Q: How does an antibody grip a surface where acidic and basic side chains mingle with small hydrophobic patches? That is the problem at this site on the mRNA interferase MazF from Sphingomonadales.

The target is: MPFPFVERPRLRPRPVLLVTDALPGTDDVAWALMITTAENAGWPDDVSLIERHREFGLPVPCVIRTAKIATVQVSDVPHIGRLSDDLLDAVRVKLQRLLSL

The starting antibody Fv is: VH: EVQLQESGPSLVKPSQTLSLTCSVTGDSDIYDPTSWIRKFPGNKLEYMGYITYGGSTLYHPSLKSRISITRDTSKNQYYLQLNSVTTEDTATYYCARDALIYWGQGTSVTVSS VL: DIVLTQSPATLSVTPGDSVSLSCRASQSVRKFLHWYQQKSHESPRLLIKYASKLESGIPSRFSGSGSGTDFTLSINSVETEDFGMYFCQQLYDDIYTFGGGTKLEIK

Co-folded model of the target and the binder:
């Protein structure tokens, strides 16, 4: 299952990376990883999009902050882009380690 | 700490193909793109492009017709080819990782008859 | 291409002087600007990330400021090891560009 980028509806929209489909039996709840701009990078498990952010429809250099998981409601959110297979593998490896799987 | 080392010929004749190798060792994130940059006489720096672990490339538009960046992931080596060189391609060539945080030592290339 | 213009081209100073080097971008790069030092026969060394963040291991006499189109690298009390070339680099656009450099030399 690919990890799509989506735009959350907010006063200031902020992209996140969905790492689940809508969870069964919920009101369109899913899990997501936070994305932060490159100047805030430096956590050990960040996955860099600094050079590649435009490839994925993201407007500025940024990182996926794998250690920062949130629950989000994903009804009516715009789909921005999709990770390449190499970066999907990078995120999966770090999630497996962080979740002790 | 990641370490990068460029290698290749120091002298190339006009119209030939320049071929350089970047060897990457040490603790590095394999998913980081590897970039090539050159410095001309007179201290002008030019970003040439990158290749990703997955093999995707980005090239400076002015070089797009002549440049090829490739890699061998089993050797952790990255290769620059620049076709049809002229004396204007005389420069020190660098490879870099992690959005140009880590640079190799550079290799000086002269294009001359 | 985003053009970065550095000034002055050369700065002649005595150790102990404080200096400021300028980098101006042809369009806004927000905070996505790095500063490098390059000494003779060495590779570029990252000093400042994202306009103002000091890289680990770089002396605190170096500082950076600015956003948008105007950026400054400051060196408080220049030391003899600081002489060399200084470059700015933008990473806002996919194709990175560098300034023409400022040579810091002994008076």
């Amino acid at each position: 299952m690919p990890f799509p980028f989506v735009e959350r509806p907010r006063l200031r929209p902020r992209p996140v990376l969905l790492v689940t489909d809508a969870l069964p039996g919920t009101d369109d709840v899913a899990w997501a990883l936070m994305i932060t701009t490159a100047e805030n990078a430096g956590w050990p498990d960040d996955v860099s999009l600094i050079e590649r952010h435009r490839e994925f429809g993201l407007p500025v250099p940024c990182v996926i902050r794998t250690a920062k998981i949130a629950t989000v409601q994903v009804s009516d959110v715009p789909h921005i882009g999709r990770l390449s297979d190499d970066l999907l593998d990078a995120v999966r490896v770090k999630l497996q380690r962080l979740l002790s799987l | 700490e990641v370490q990068l080392q460029e290698s290749g010929p120091s002298l190339v004749k006009p119209s030939q193909t320049l071929s350089l190798t970047c060897s990457v060792t040490g603790d590095s994130d394999i998913y980081d793109p590897t970039s090539w940059i050159r410095k001309f006489p007179g201290n002008k720096l030019e970003y040439m492009g990158y290749i990703t672990y997955g093999g995707s490339t980005l090239y400076h538009p002015s070089l797009k017709s002549r440049i090829s960046i490739t890699r061998d992931t089993s050797k952790n080596q990255y290769y620059l080819q620049l076709n049809s060189v002229t004396t204007e391609d005389t420069a020190t060539y660098y490879c870099a990782r992690d959005a140009l945080i880590y640079w190799g030592q550079g290799t000086s290339v002269t294009v001359s008859s | 291409d985003i053009v970065l213009t550095q000034s002055p081209a050369t700065l002649s100073v005595t150790p102990g002087d404080s200096v400021s080097l300028s980098c101006r971008a042809s369009q806004s790069v927000r905070k996505f600007l790095h500063w490098y030092q390059q000494k003779s026969h060495e590779s570029p060394r990252l000093l400042i990330k994202y306009a103002s963040k000091l890289e680990s291991g770089i002396p605190s006499r170096f500082s950076g400021s600015g956003s948008g189109t105007d950026f400054t690298l400051s060196i408080n009390s220049v030391e003899t090891e600081d002489f060399g070339m200084y470059f700015c680099q933008q990473l806002y656009d996919d194709i990175y560009t560098f300034g023409g450099g400022t040579k810091l030399e002994i008076k």

A: It needs to match polar groups while fitting the surface's shape. All structures and outcomes here are computed predictions, with no binding measurements behind them. Numbering runs sequentially along each chain, without an antibody scheme, and each trial is compared with the baseline, the best design so far.

Q: Rate phenylalanine in place of heavy-chain Tyr31, with serine in place of light-chain Asp94: helps, hurts, or neutral?

A: Hurts, by prediction. Phenylalanine still lies against target Asp86, Asp89 and Ala90, but lacks the hydroxyl to hydrogen-bond with Asp89. Serine gives up the salt bridge to target Arg54. Either loss could be responsible.

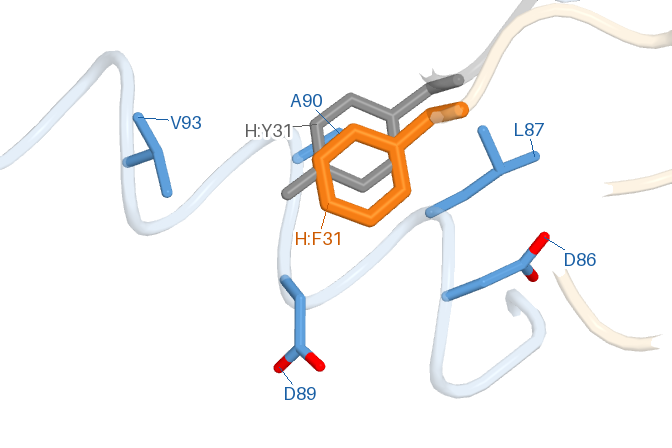
Phenylalanine (orange) in place of heavy-chain Tyr31 (gray), with target Asp86, Asp89 and Ala90 (blue). These views use one predicted model apiece and draw its polar contacts as dashes; some don't hold up in repeat predictions, and the text doesn't count them.

Q: With aspartate in place of heavy-chain Gly54, does predicted binding drop?

A: Yes, steeply. Glycine's backbone hydrogen-bonds to target Asp86, and the variant has no reliable pose. An added carboxylate may crowd and repel that acid.

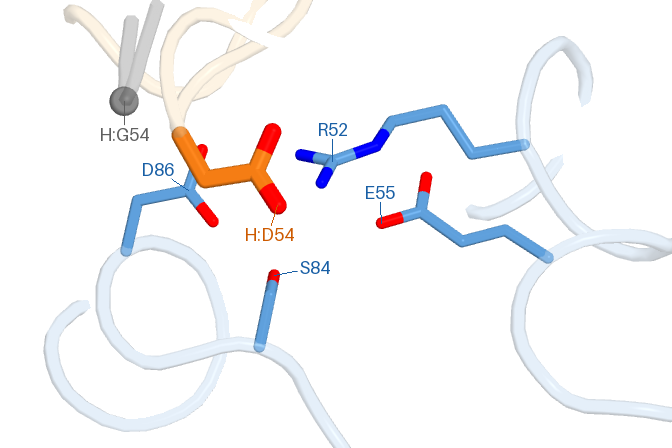
Aspartate in place of heavy-chain Gly54, overlaid on the baseline pose near target Arg52 and Asp86.

Q: Does methionine in place of light-chain Tyr50 gain or lose affinity?

A: It loses predicted affinity. Methionine covers target Ala38 and Glu39 as tyrosine does, but packing against Glu39 shifts from light-chain Lys53 to light-chain Phe32. A flat ring may support this patch better.

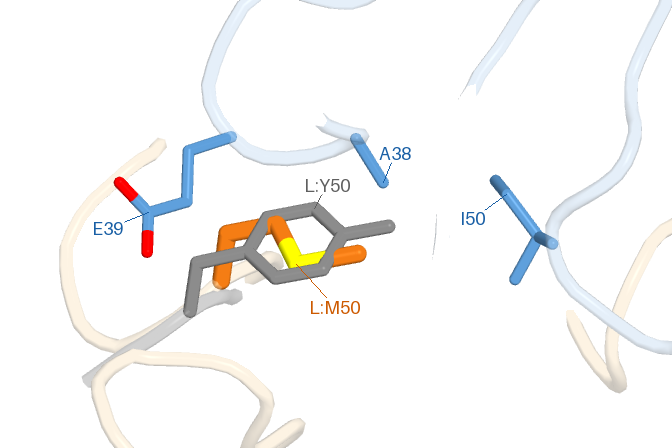
Methionine in place of light-chain Tyr50, with target Ala38 and Glu39.

Q: Classify arginine in place of heavy-chain Pro33: affinity-enhancing, affinity-reducing, or neutral?

A: Strongly affinity-reducing in the model. Proline nestles against target Glu51 and Arg52, whereas arginine leaves the pose uncertain, perhaps because it fits that spot poorly.

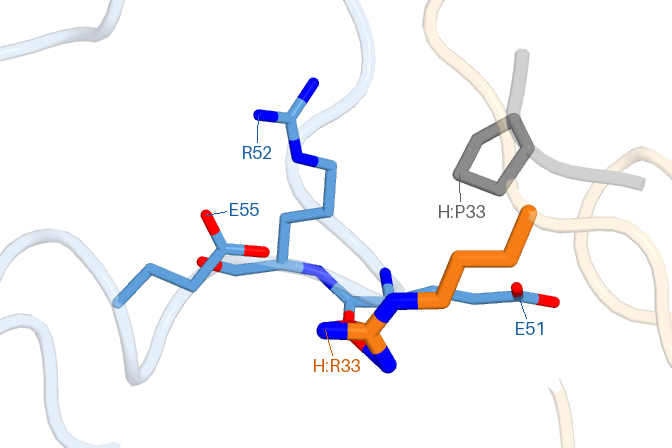
Arginine in place of heavy-chain Pro33, with target Glu51 and Arg52.

Q: Good or bad for binding: tryptophan in place of heavy-chain Pro33?

A: Predicted to be very bad, with no dependable complex. Tryptophan is uncharged, so shape is a likelier problem than charge alone beside target Glu51 and Arg52.

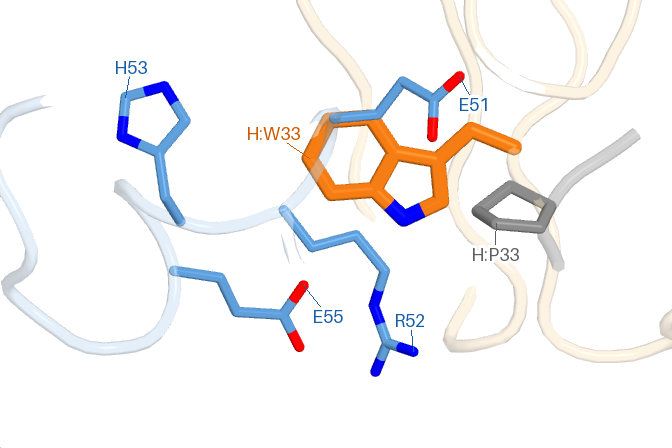
Tryptophan in place of heavy-chain Pro33, with target Glu51 and Arg52.

Q: Does aspartate in place of heavy-chain Tyr50, with leucine in place of light-chain Asp94, retain less affinity than the baseline?

A: Yes, far less is predicted, and the pose is unresolved. One mutation puts an acid where tyrosine meets target Glu51; the other removes target Arg54's charge partner. Their effects cannot be separated.

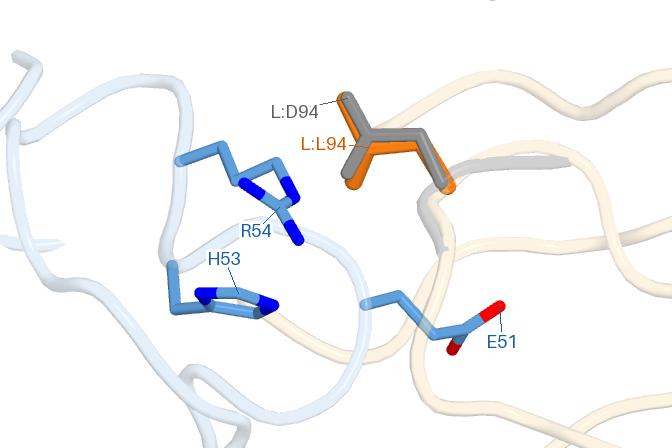
Leucine in place of light-chain Asp94, overlaid on the baseline pose near target Glu51 and Arg54.

Q: Does arginine in place of light-chain Lys31 help, hurt, or neither?

A: It is predicted to be about neutral, so lysine stays. Both are positive, and both only graze target Glu39.

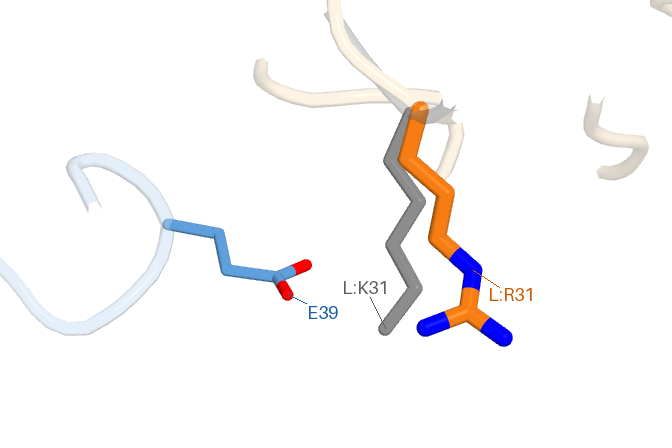
Arginine in place of light-chain Lys31, with target Glu39.

Q: Judge tryptophan in place of heavy-chain Tyr31: does binding drop?

A: Yes, modelled binding drops sharply, with no trustworthy pose. Tyrosine lies along the target helix and hydrogen-bonds to its Asp89; the larger ring, lacking a hydroxyl, may not reproduce that fit.

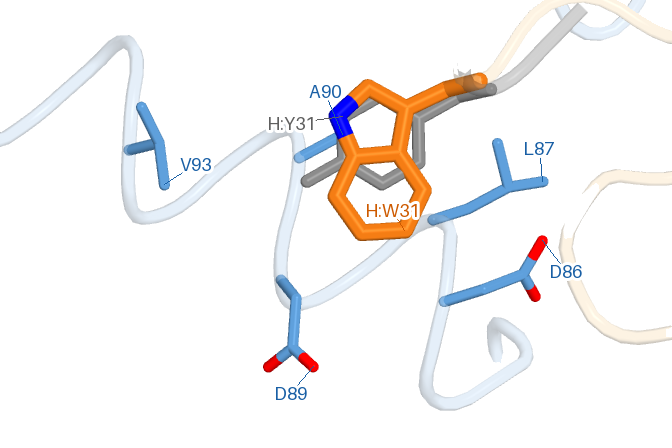
Tryptophan in place of heavy-chain Tyr31, with target Asp86, Asp89 and Ala90.

Q: Tell me whether isoleucine in place of light-chain Phe32 gains or loses affinity.

A: It loses a great deal of predicted affinity and cannot be placed reliably. Phenylalanine covers target Val60 and Pro61. Isoleucine is also hydrophobic, so the ring's breadth probably matters.

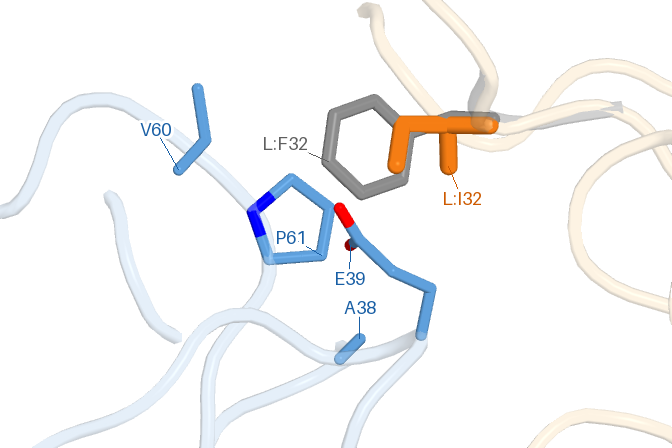
Isoleucine in place of light-chain Phe32, overlaid on the baseline pose near target Val60 and Pro61.

Q: How would you classify leucine in place of heavy-chain Tyr53?

A: As strongly reducing computed affinity, with no settled pose. Tyrosine only brushes target Asp86, so the contacts do not explain this.

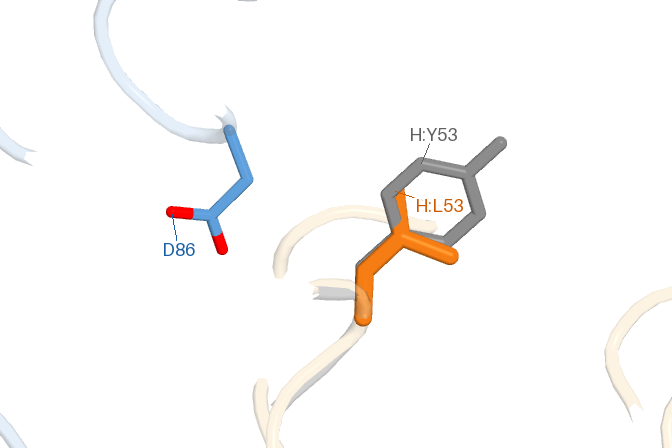
Leucine in place of heavy-chain Tyr53, with target Asp86.

Q: Good or bad: arginine in place of heavy-chain Tyr31, with phenylalanine in place of light-chain Tyr50?

A: Bad for predicted binding. Despite its complementary charge, arginine merely skims target Asp86, Leu87 and Asp89, losing tyrosine's packing and hydrogen bond. Heavy-chain Gly54 also loses its bond to Asp86. Phenylalanine keeps contact with target Ala38 and Glu39, so suspicion falls on arginine, without proof.

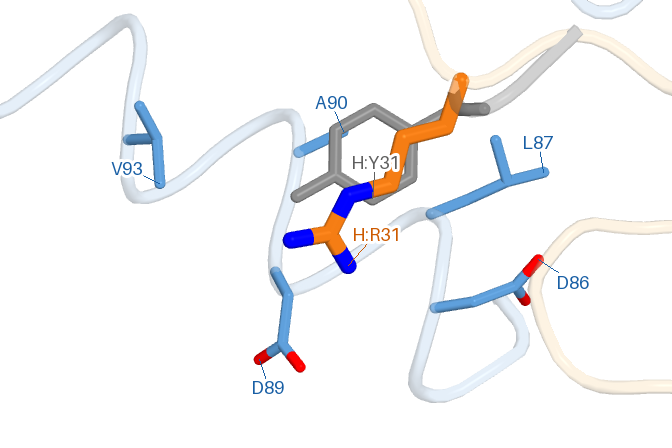
Arginine in place of heavy-chain Tyr31, with target Asp86, Leu87 and Asp89.

Q: Does alanine in place of heavy-chain Pro33 retain less affinity than the baseline?

A: Yes, far less in the model, which finds no convincing pose. Small and large replacements both suffer, suggesting that proline's particular shape or backbone rigidity matters against target Glu51 and Arg52.

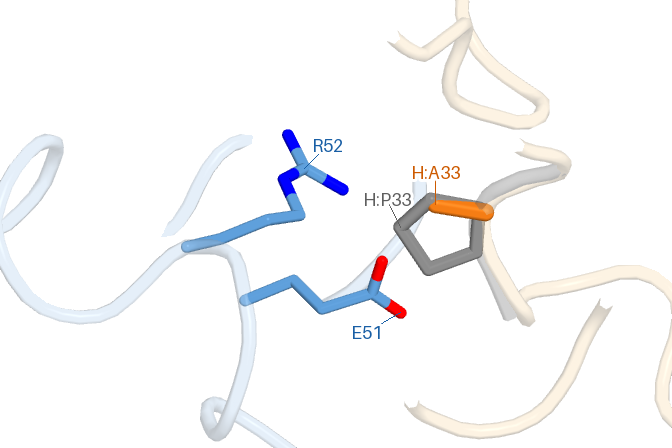
Alanine in place of heavy-chain Pro33, overlaid on the baseline pose near target Glu51 and Arg52.

Q: Rate alanine in place of heavy-chain Thr52, with leucine in place of light-chain Tyr50.

A: It hurts predicted binding badly, leaving the pose in doubt. A hydroxyl-bearing side chain disappears beside target Arg52, and a ring beside target Ala38 and Glu39. Either could matter.

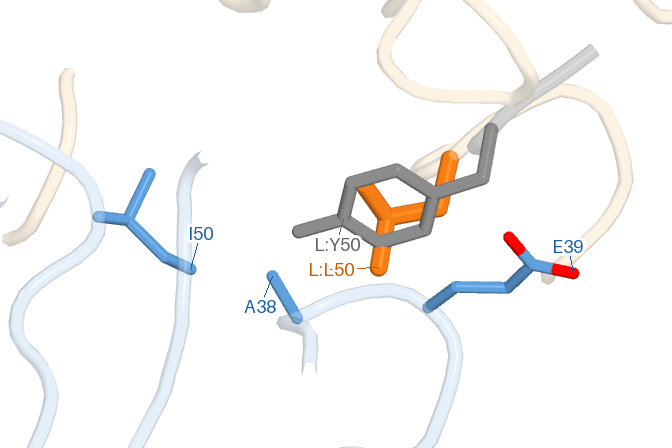
Leucine in place of light-chain Tyr50, with target Ala38 and Glu39.

Q: With asparagine in place of heavy-chain Asp32, does binding drop?

A: No, predicted binding climbs, and this becomes the baseline. Either residue scarcely reaches target Ser48, so contacts offer no explanation. Shedding a negative charge near an acid-rich surface may help.

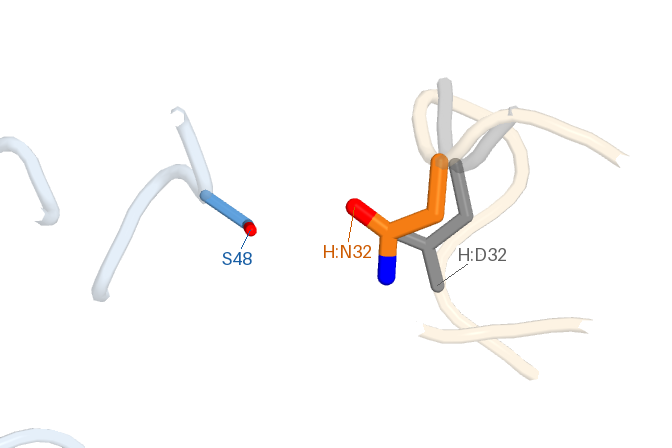
Asparagine in place of heavy-chain Asp32, with target Ser48.

Q: Does serine in place of heavy-chain Thr52, with phenylalanine in place of light-chain Tyr50, gain or lose affinity?

A: It gains predicted affinity, and both mutations join the baseline. Serine stays against target Arg52, which now also touches heavy-chain Tyr50 and hydrogen-bonds to heavy-chain Ser56. Phenylalanine still covers target Ala38 and Glu39. Removing threonine's methyl may let Arg52 settle closer, but this trial isolates neither mutation.

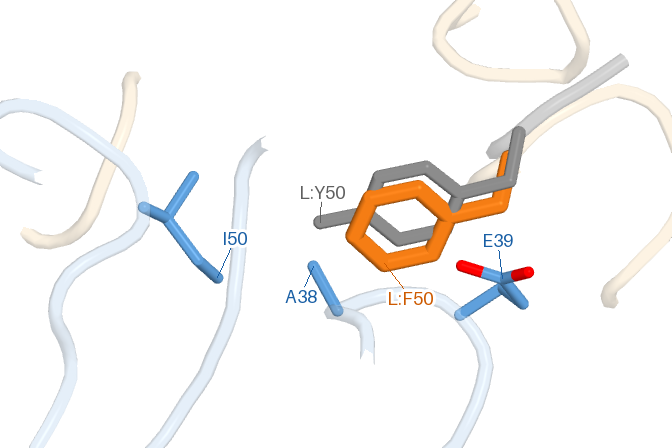
Phenylalanine in place of light-chain Tyr50, with target Ala38 and Glu39.

Q: Classify histidine in place of heavy-chain Tyr31, with tyrosine in place of heavy-chain Ser52.

A: Strongly affinity-reducing by prediction, with no credible pose. Histidine may miss Tyr31's hydrogen bond to target Asp89, while the new tyrosine may crowd target Arg52.

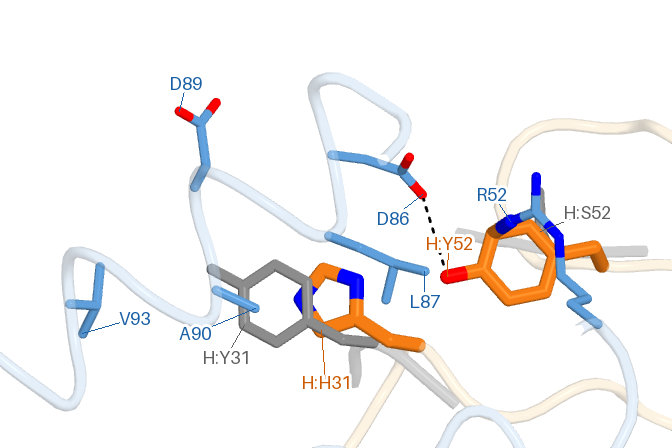
Histidine and tyrosine in place of heavy-chain Tyr31 and Ser52, with target Arg52 and Asp89.

Q: Good or bad: tyrosine in place of light-chain Phe50, with threonine in place of light-chain Asp94?

A: Neither; predicted binding is about level, and the baseline stands. Either ring covers target Ala38 and Glu39. Threonine rests against target Arg54 without the salt bridge, so that bridge may be dispensable, unless the mutations offset each other.

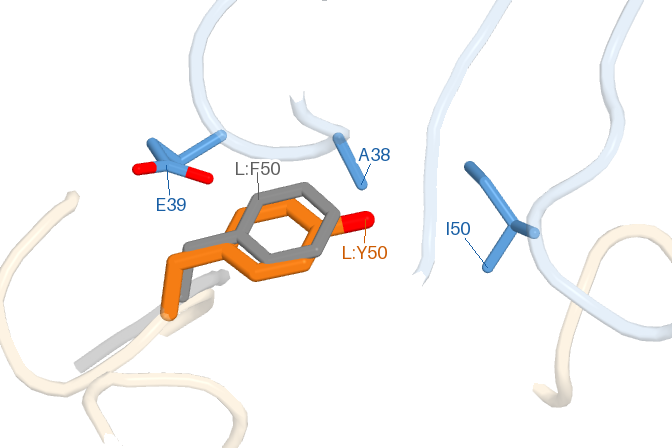
Tyrosine in place of light-chain Phe50, with target Ala38 and Glu39.

Q: Does isoleucine in place of heavy-chain Ala99, with tryptophan in place of light-chain Tyr96, retain less affinity?

A: Yes, far less is expected, and no clear pose emerges. Alanine sits against target Ile50 and Glu51, its backbone hydrogen-bonding to Glu51, while tyrosine lightly touches both. Extra bulk from either mutation may overfill this space.

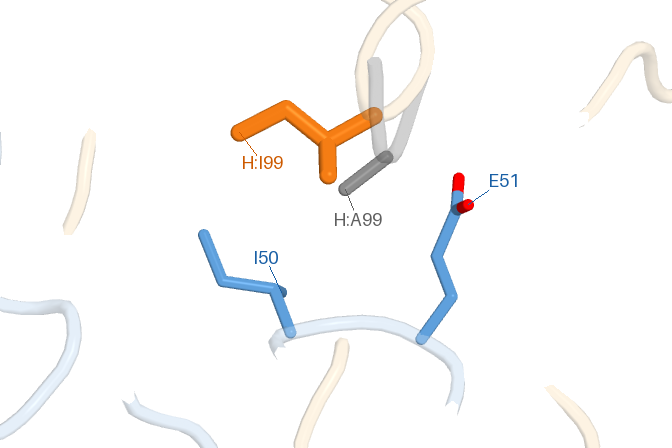
Isoleucine in place of heavy-chain Ala99, with target Ile50 and Glu51.

Q: Which design comes out best overall?

A: The one carrying heavy-chain Asn32 and Ser52 and light-chain Phe50. It is predicted to improve on the start, with moderate confidence in its interface.

Its sequence is: VH: EVQLQESGPSLVKPSQTLSLTCSVTGDSDIYNPTSWIRKFPGNKLEYMGYISYGGSTLYHPSLKSRISITRDTSKNQYYLQLNSVTTEDTATYYCARDALIYWGQGTSVTVSS VL: DIVLTQSPATLSVTPGDSVSLSCRASQSVRKFLHWYQQKSHESPRLLIKFASKLESGIPSRFSGSGSGTDFTLSINSVETEDFGMYFCQQLYDDIYTFGGGTKLEIK

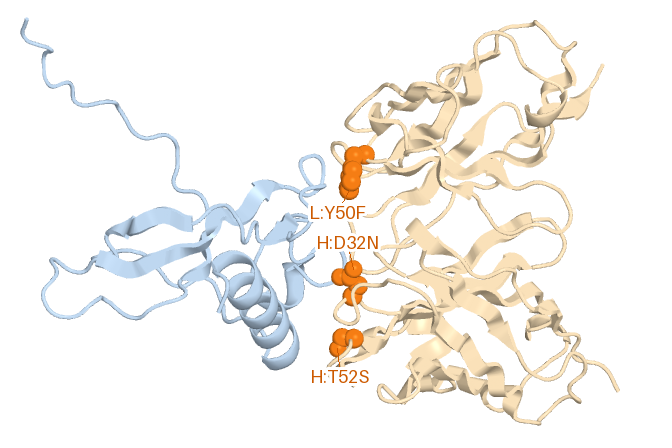
The final complex, target pale blue and binder pale orange, with mutated side chains as orange spheres.

Q: What does this target want from a binder?

A: The predictions favor a close fit around target Glu51 and Arg52: on the heavy chain, rigid Pro33, small Ser52 and Ala99, aromatic Tyr50, and hydrogen bonds from Ser35 and Ser56. Along the target's Asp86 helix they favor heavy-chain Tyr31, Tyr53 and Gly54, and in the final model heavy-chain Asp29 pairs with target Lys94. Neutral asparagine is preferred to aspartate at heavy-chain position 32.

On the light chain, they favor rings at positions 32 and 50, over target Val60 and Pro61 and over Ala38 and Glu39 respectively, and a side chain at 94 that lies against target Arg54. They argue against replacing the heavy-chain proline at 33, trading interface rings for aliphatic chains, and adding bulk or negative charge beside target Glu51 and Asp86.